# Minibinder mutations at an ABC transporter domain

The target is a branched-chain amino acid ATP-binding cassette transporter C-terminal domain-containing protein from Pseudomonadota.

Target sequence: MSRPSVVLLDEPSMGLSPLLVDQVFEAITTLRTKGLTVLLVEQNAGLALSIADDACVMETGRIVLSGTGNELQTDPRVRALYLGYT

Starting binder: PSRPAIAVVGEDDPDVRRAIRVLAAEGMEDAARRGESFDEYLRRVARASDEEIEALLERLRRRHPEMFRRHGELFRGMYEFVRERFR

In silico complex, binder last:
Amino acid sequence: MSRPSVVLLDEPSMGLSPLLVDQVFEAITTLRTKGLTVLLVEQNAGLALSIADDACVMETGRIVLSGTGNELQTDPRVRALYLGYT
Amino acid sequence: PSRPAIAVVGEDDPDVRRAIRVLAAEGMEDAARRGESFDEYLRRVARASDEEIEALLERLRRRHPEMFRRHGELFRGMYEFVRERFR
Repeated sequence: MSRPSVVLLDEPSMGLSPLLVDQVFEAITTLRTKGLTVLLVEQNAGLALSIADDACVMETGRIVLSGTGNELQTDPRVRALYLGYT
Repeated sequence: PSRPAIAVVGEDDPDVRRAIRVLAAEGMEDAARRGESFDEYLRRVARASDEEIEALLERLRRRHPEMFRRHGELFRGMYEFVRERFR
């Protein structure tokens, strides 16, 4: 049996304190340096986009925006609707 | 350079998130059958012809008919996202 090359994380930050959320995202970074592709599904876009190479924003099962994590973090629509900025 | 991180954000419908899990699991299984890493699988999908994409969709329909009825357009959209982002 070959070693896994990918991990899927569905809402890994849900219900966690802010300290624990930070620890989860640090662990995700470590997994990536160990050679795992990370597939991440999060309602909370902030930290997810900060670590993503490529991302899409999805609403009601439709991709409404896509780009790099950085592009989406700086997108005015994403900032207003998903990141809490104005 | 670390391995890619791919995020789907903003979706609050658990049925849609379950469909994404099904798609990911099917991709992991496909990569395993071929002895590919998941990165290699993503690049294969990224370079897939329209006919190859339709074959992937048909496999999903056969294996997950109810999910495909509800989310076939989502599955197609995700394959097109991979074709756009991972070329």

Every structure and binding outcome here is a computed prediction, not a measurement.

## p.Gly10Ala + p.Phe81Trp

Q: In the starting binder, our first template, loop residue Gly10 shares a backbone hydrogen bond with target Glu42, and Phe81 in helix 4 covers target Asp54, Ala55, Cys56 and Ser66. What if both grow?

A: Predicted binding is greatly reduced, and the mutant cannot be placed reliably. Either site may be crowded.

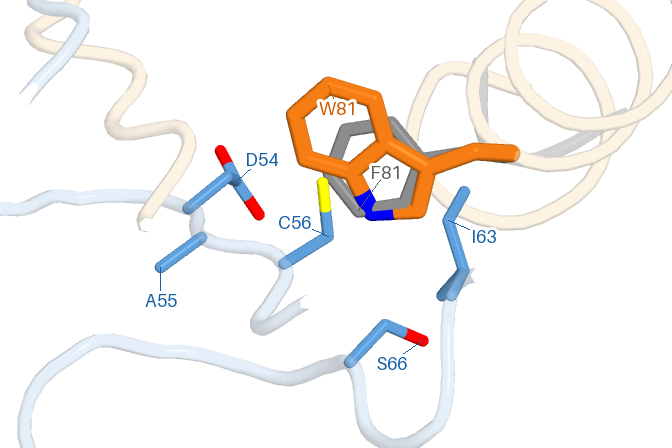
Binder p.Phe81Trp near target Asp54, Cys56 and Ser66, with the old side chain gray, the new one orange and target residues blue. Only one of the repeated predictions is pictured each time, with dashes for its possible hydrogen bonds; the text counts only contacts that most of the models share.

## p.Arg3Glu + p.Ala24Leu + p.Ser37Asn + p.Phe38Met

Q: Binder loop residue Arg3 meets target Arg32, Gly35 and Leu36, and Phe38 (helix 2) meets target Ser5, Val6, Thr37 and Leu39. Binder Ala24 (helix 1) grazes target Leu8 and Leu39, and Ser37 (loop) grazes target Ser5. How does this mutant fare?

A: It underperforms in silico. Glu3 adds target Thr37 and Leu24 reaches target Val6, but Asn37 makes no lasting contact and Met38 keeps only Val6. Losing the aromatic ring may outweigh the gains.

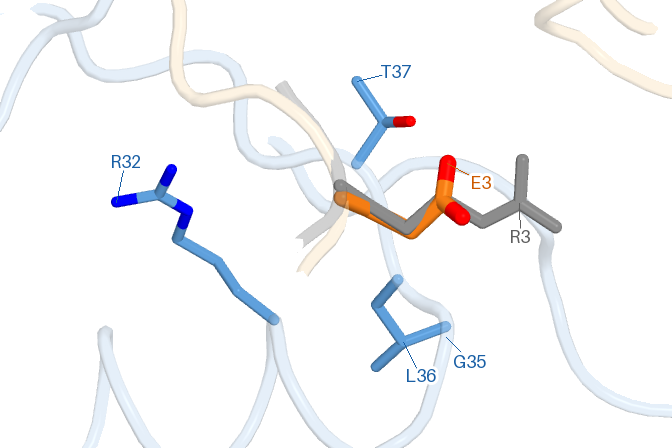
Binder p.Arg3Glu with target Arg32, Gly35, Leu36 and Thr37.

## p.Arg3Ile + p.Met28Ile

Q: The backbone of binder Arg3 hydrogen-bonds to target Arg32, while Met28 in helix 1 rests against target Val6. What do two isoleucines do?

A: The mutant is predicted to bind worse. Both positions keep their packing, but the bonds to target Arg32 disappear, a plausible cause. Binder Glu11 also loses its packing against target Thr60.

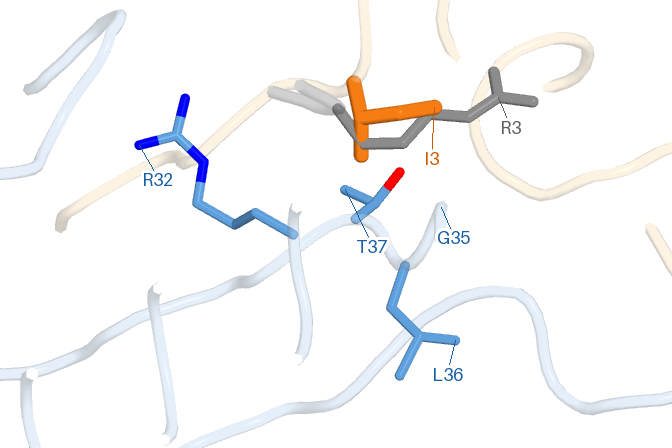
Binder p.Arg3Ile beside target Arg32, Gly35 and Leu36.

## p.Ile6Asp + p.Ala7Val + p.Gly77Lys + p.Phe81Ser

Q: In the binder's strand, Ile6 pairs with target Val38 and Leu40 and touches Leu39, while Ala7 pairs with target Asp54 and Cys56. In helix 4, Gly77 skims target Ile63 and Phe81 covers the patch around target Cys56. What follows from replacing all four?

A: A much weaker binder is expected, with no dependable model of the complex. Burying a charge at position 6 or removing the ring at 81 could be responsible.

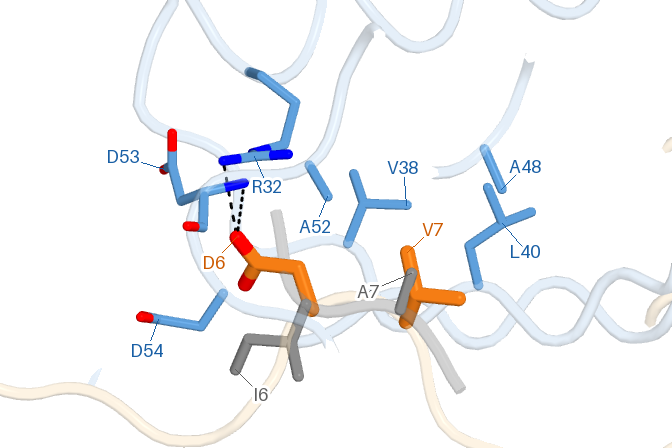
Binder p.Ile6Asp + p.Ala7Val among target Val38, Leu40 and Asp54.

## p.Ala5His + p.Ala7Asn

Q: Binder strand residue Ala5 touches target Arg32 and pairs with Asp53 and Asp54; binder Ala7 pairs with target Asp54 and Cys56. How do larger polar side chains compare?

A: They underperform badly in silico, leaving the binding geometry uncertain. Asparagine, a poor strand former, may disturb the pairing, though its effect is not isolated.

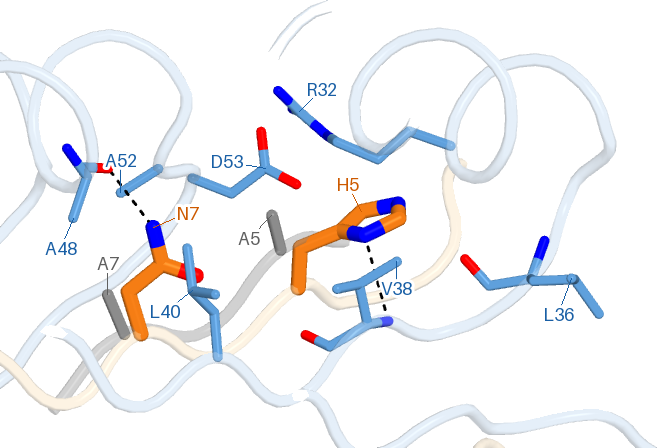
Binder p.Ala5His + p.Ala7Asn near target Arg32, Leu40 and Asp53.

## p.Gly10Gln

Q: Binder Gly10, just past the strand, bonds to the backbone of target Glu42. What happens when it alone changes?

A: Predicted binding falls sharply, and no trustworthy complex emerges. The loop probably needs glycine's small size or unusual backbone angles, which would also fit the earlier mutant containing Ala10.

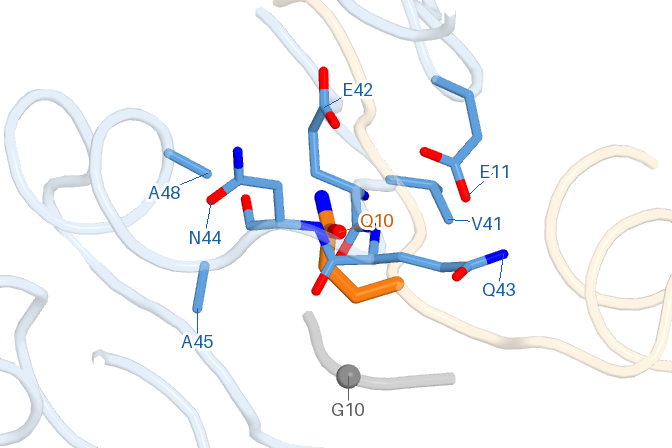
Binder p.Gly10Gln, laid onto the template's pose, with target Val41, Glu42 and Gln43.

## p.Val8Ile + p.Phe38Tyr

Q: Binder strand residue Val8 pairs with target Leu40 and Glu42 and touches Cys56 and Met58. Binder Phe38 lies against target Val6, Thr37 and Leu39. What does slightly enlarging each do?

A: The mutant is predicted to bind better and becomes the template. Ile8 adds target Val41, Tyr38 preserves the ring's contacts, and binder Phe81 gains target Ile63. Fuller hydrophobic packing may explain the gain, but either mutation could contribute.

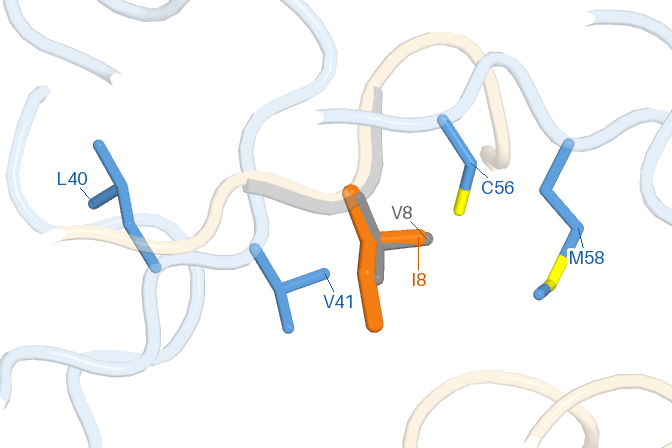
Binder p.Val8Ile with target Leu40, Val41, Cys56 and Met58.

## p.Ile6Leu + p.Val9Ile

Q: Along the binder's strand, Ile6 touches target Leu39, and Val9 sits against target Ala45, Leu49 and Val57. Do these conservative swaps matter?

A: Predicted binding is essentially unchanged, so the template stays. Both positions keep their partners, suggesting that similar aliphatic residues fit. Elsewhere, gains such as a salt bridge from binder Arg85 to target Glu71 may offset lost packing at target Gln43 and Ile63.

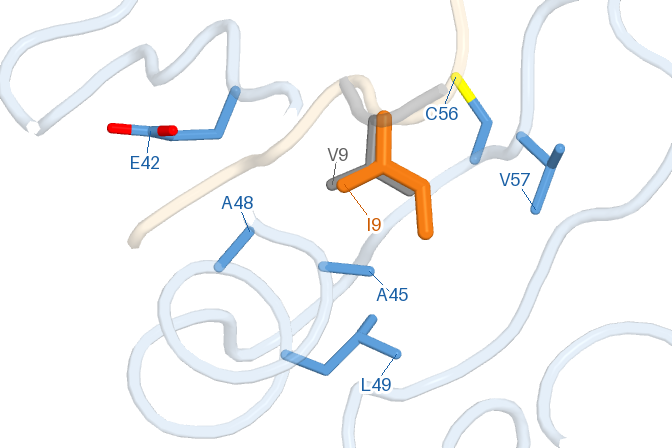
Binder p.Val9Ile beside target Ala45, Leu49 and Val57.

## p.Pro4Leu + p.Val9Ile

Q: Binder Pro4, just before the strand, bonds to the backbone of target Val38. What if it changes along with Val9, the neighbor of target Leu49?

A: This mutant is expected to be a far weaker binder. Leu4 keeps the bond and adds target Thr37, and Ile9 keeps its partners, but binder Asp12 and Phe81 lose target Gln43 and Asp54, respectively. Since Ile9 is tolerated in the previous mutant, losing proline's rigidity is the likelier cause.

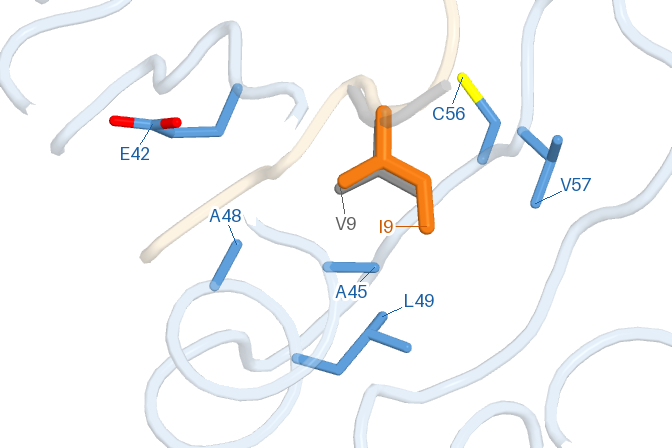
Binder p.Val9Ile among target Ala45, Ala48, Leu49 and Val57.

## p.Ile6Asn + p.Asp12Glu + p.Asp39Asn + p.Phe86Tyr

Q: Binder Ile6 touches target Leu39, and Asp39 (helix 2) hydrogen-bonds to target Thr37. In the binder's loops, Asp12 meets target Gln43 and Phe86 brushes target Asp54. What is the combined effect?

A: Predicted binding is much worse, with no credible docking arrangement. A polar residue at hydrophobic position 6 is one suspect among the four.

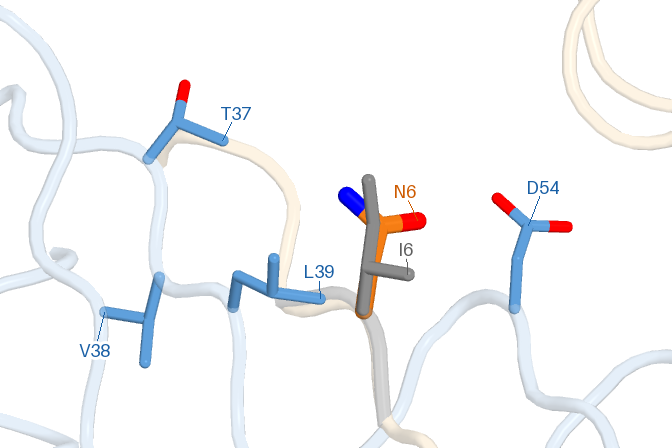
Binder p.Ile6Asn near target Thr37, Val38 and Leu39.

## p.Asp39Asn + p.Glu84Val

Q: Binder Asp39 hydrogen-bonds to target Thr37, while Glu84 in helix 4 only grazes target Ser66. What does removing both charges do?

A: The mutant strongly underperforms in silico. Asn39 hardly reaches target Thr37, and Val84 has no stable partner. The lost hydrogen bond may matter, although the contacts do not fully explain so large a drop.

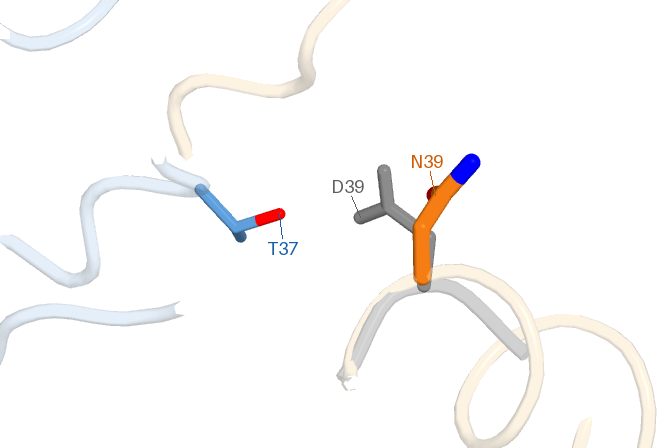
Binder p.Asp39Asn beside target Thr37.

## p.Glu11Asn + p.Arg21Glu

Q: Binder loop residue Glu11 bonds to the backbones of target Met58, Thr60 and Gly61. Binder Arg21 (helix 1) touches target Leu8 and forms a salt bridge with Asp10. How do the replacements fare?

A: Predicted binding is severely reduced. Asn11 loses those bonds, and Glu21 puts a negative charge near target Asp10. Both the lost anchoring and the repulsion probably contribute.

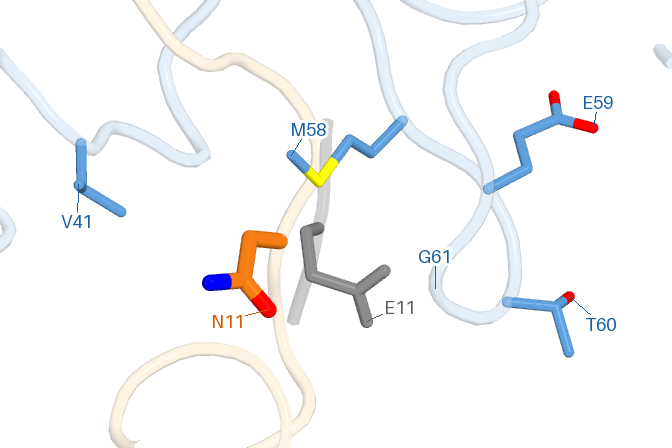
Binder p.Glu11Asn with target Met58, Thr60 and Gly61.

## p.Ala5Arg + p.Val9Ile + p.Asp12Arg + p.His64Tyr

Q: Binder Ala5 touches target Arg32, Val9 meets target Ala45, Leu49 and Val57, and Asp12 meets target Gln43. Binder loop residue His64 has no consistent target partner. What results from changing all four?

A: The mutant is expected to be a much stronger binder and becomes the template. Despite nearby target Arg32, Arg5 hydrogen-bonds to the backbones of target Thr29 and Ile51 and lies against Thr29 and Val38. Ile9 keeps its contacts, Arg12 only skims target Gln43, and Tyr64 stays unengaged. Binder Glu11 gains a bond to target Gln43. Arg5's long reach is a plausible explanation, but no mutant isolates it.

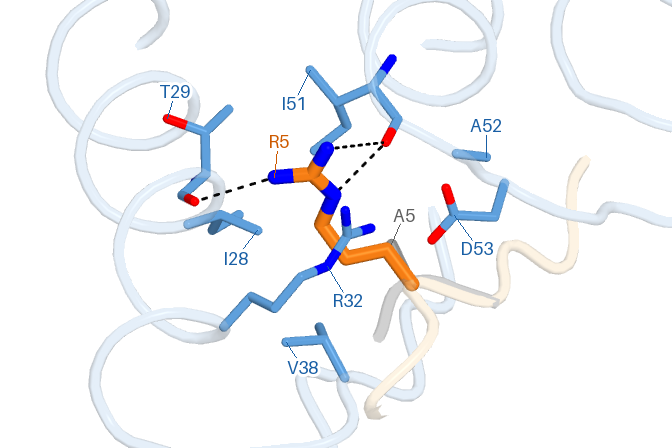
Binder p.Ala5Arg among target Thr29, Arg32, Val38 and Ile51.

## p.Arg5Ser + p.Phe81Leu

Q: Binder Arg5 now reaches target Thr29 and Ile51, and Phe81 spans target Asp54, Ala55, Cys56, Ile63 and Ser66. What if both shrink?

A: The mutant is predicted to bind far worse. Ser5 bonds to target Arg32, Ile51 and Asp53 but loses Thr29 and Val38, while Leu81 retains only target Cys56 and Ile63. The new polar bonds apparently cannot replace the lost packing.

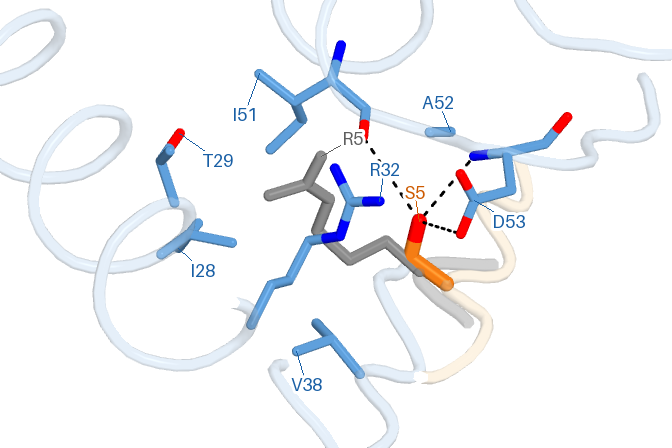
Binder p.Arg5Ser near target Thr29, Arg32, Ile51 and Asp53.

## p.Arg3Glu + p.Arg17Ala + p.Leu42Arg + p.Glu73Leu

Q: Binder Arg3 meets target Arg32, Gly35 and Leu36, and Leu42 (helix 2) brushes target Thr37. Salt bridges link binder Arg17 (helix 1) to target Asp10 and Glu11, and binder Glu73 (helix 4) to target Arg62. What does rearranging these charges do?

A: Predicted binding drops steeply, and the binder's placement is unresolved. The removed salt bridges are a likely factor, though the mutations cannot be separated.

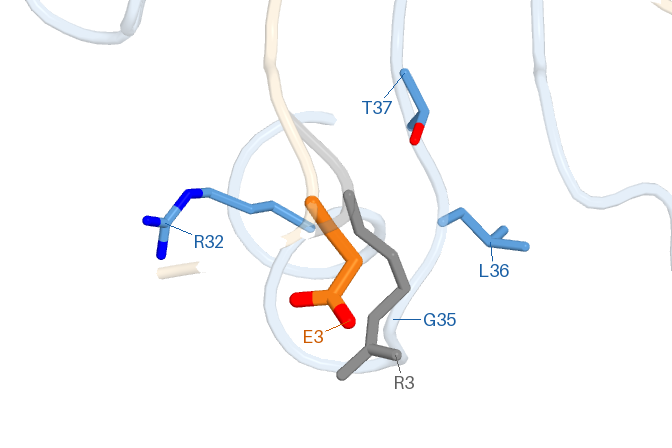
Binder p.Arg3Glu beside target Arg32, Gly35 and Leu36.

## p.Met78Leu

Q: Binder Met78 in helix 4 rests against target Ile63. How does leucine compare?

A: It outperforms the template in silico and is kept. Leu78 touches both target Met58 and Ile63, so its branched side chain may fit this hydrophobic patch more snugly. Binder Ala7 gains target Leu40, while binder Ile8 and Phe81 lose target Val41 and Ile63, respectively.

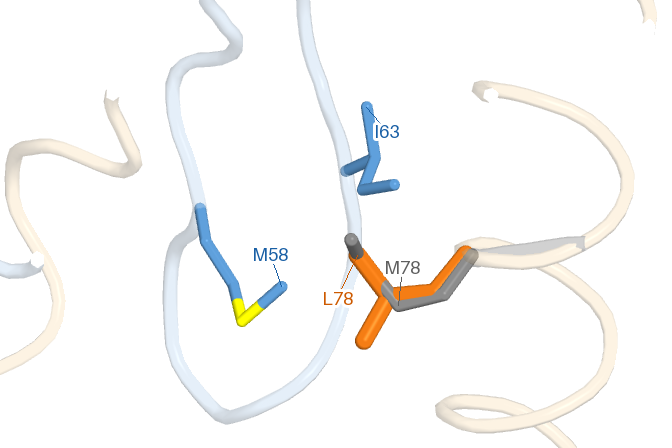
Binder p.Met78Leu with target Met58 and Ile63.

## What this target wants from a binder

The best design overall, predicted to bind far better than the start, carries p.Ala5Arg + p.Val8Ile + p.Val9Ile + p.Asp12Arg + p.Phe38Tyr + p.His64Tyr + p.Met78Leu.

Final binder: PSRPRIAIIGERDPDVRRAIRVLAAEGMEDAARRGESYDEYLRRVARASDEEIEALLERLRRRYPEMFRRHGELFRGLYEFVRERFR

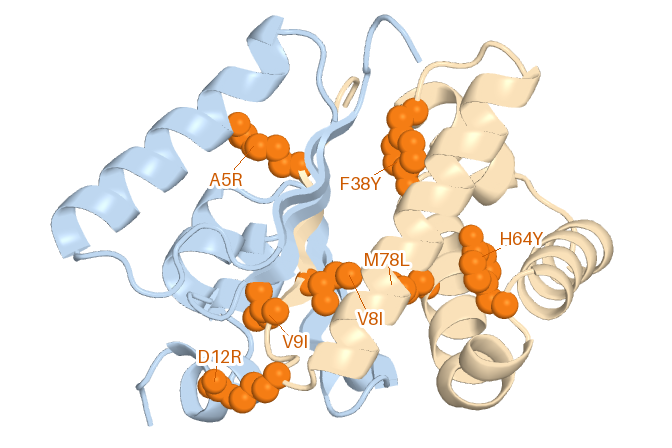
The final complex, with the target pale blue, the binder pale orange and side chains that differ from the start as orange spheres.

The predictions favor a binder strand, positions 5 to 9, that pairs with target strands on both sides. Its preferred form has arginine at 5, alanine at 7 and aliphatic residues at 6, 8 and 9, flanked by Pro4, Gly10 and hydrogen-bonding Arg3 and Glu11.

On the binder's helices, they favor aromatic rings at 38 and 81, leucine at 78, Asp39 beside target Thr37, and arginines at 17 and 21 facing the target's acidic Asp10 and Glu11 patch.

They disfavor a side chain at binder position 10, polar residues at 6 or 7, loss of those rings and broken salt bridges. Only positions 10 and 78 are tested alone, so the other preferences are inferred from combined mutations.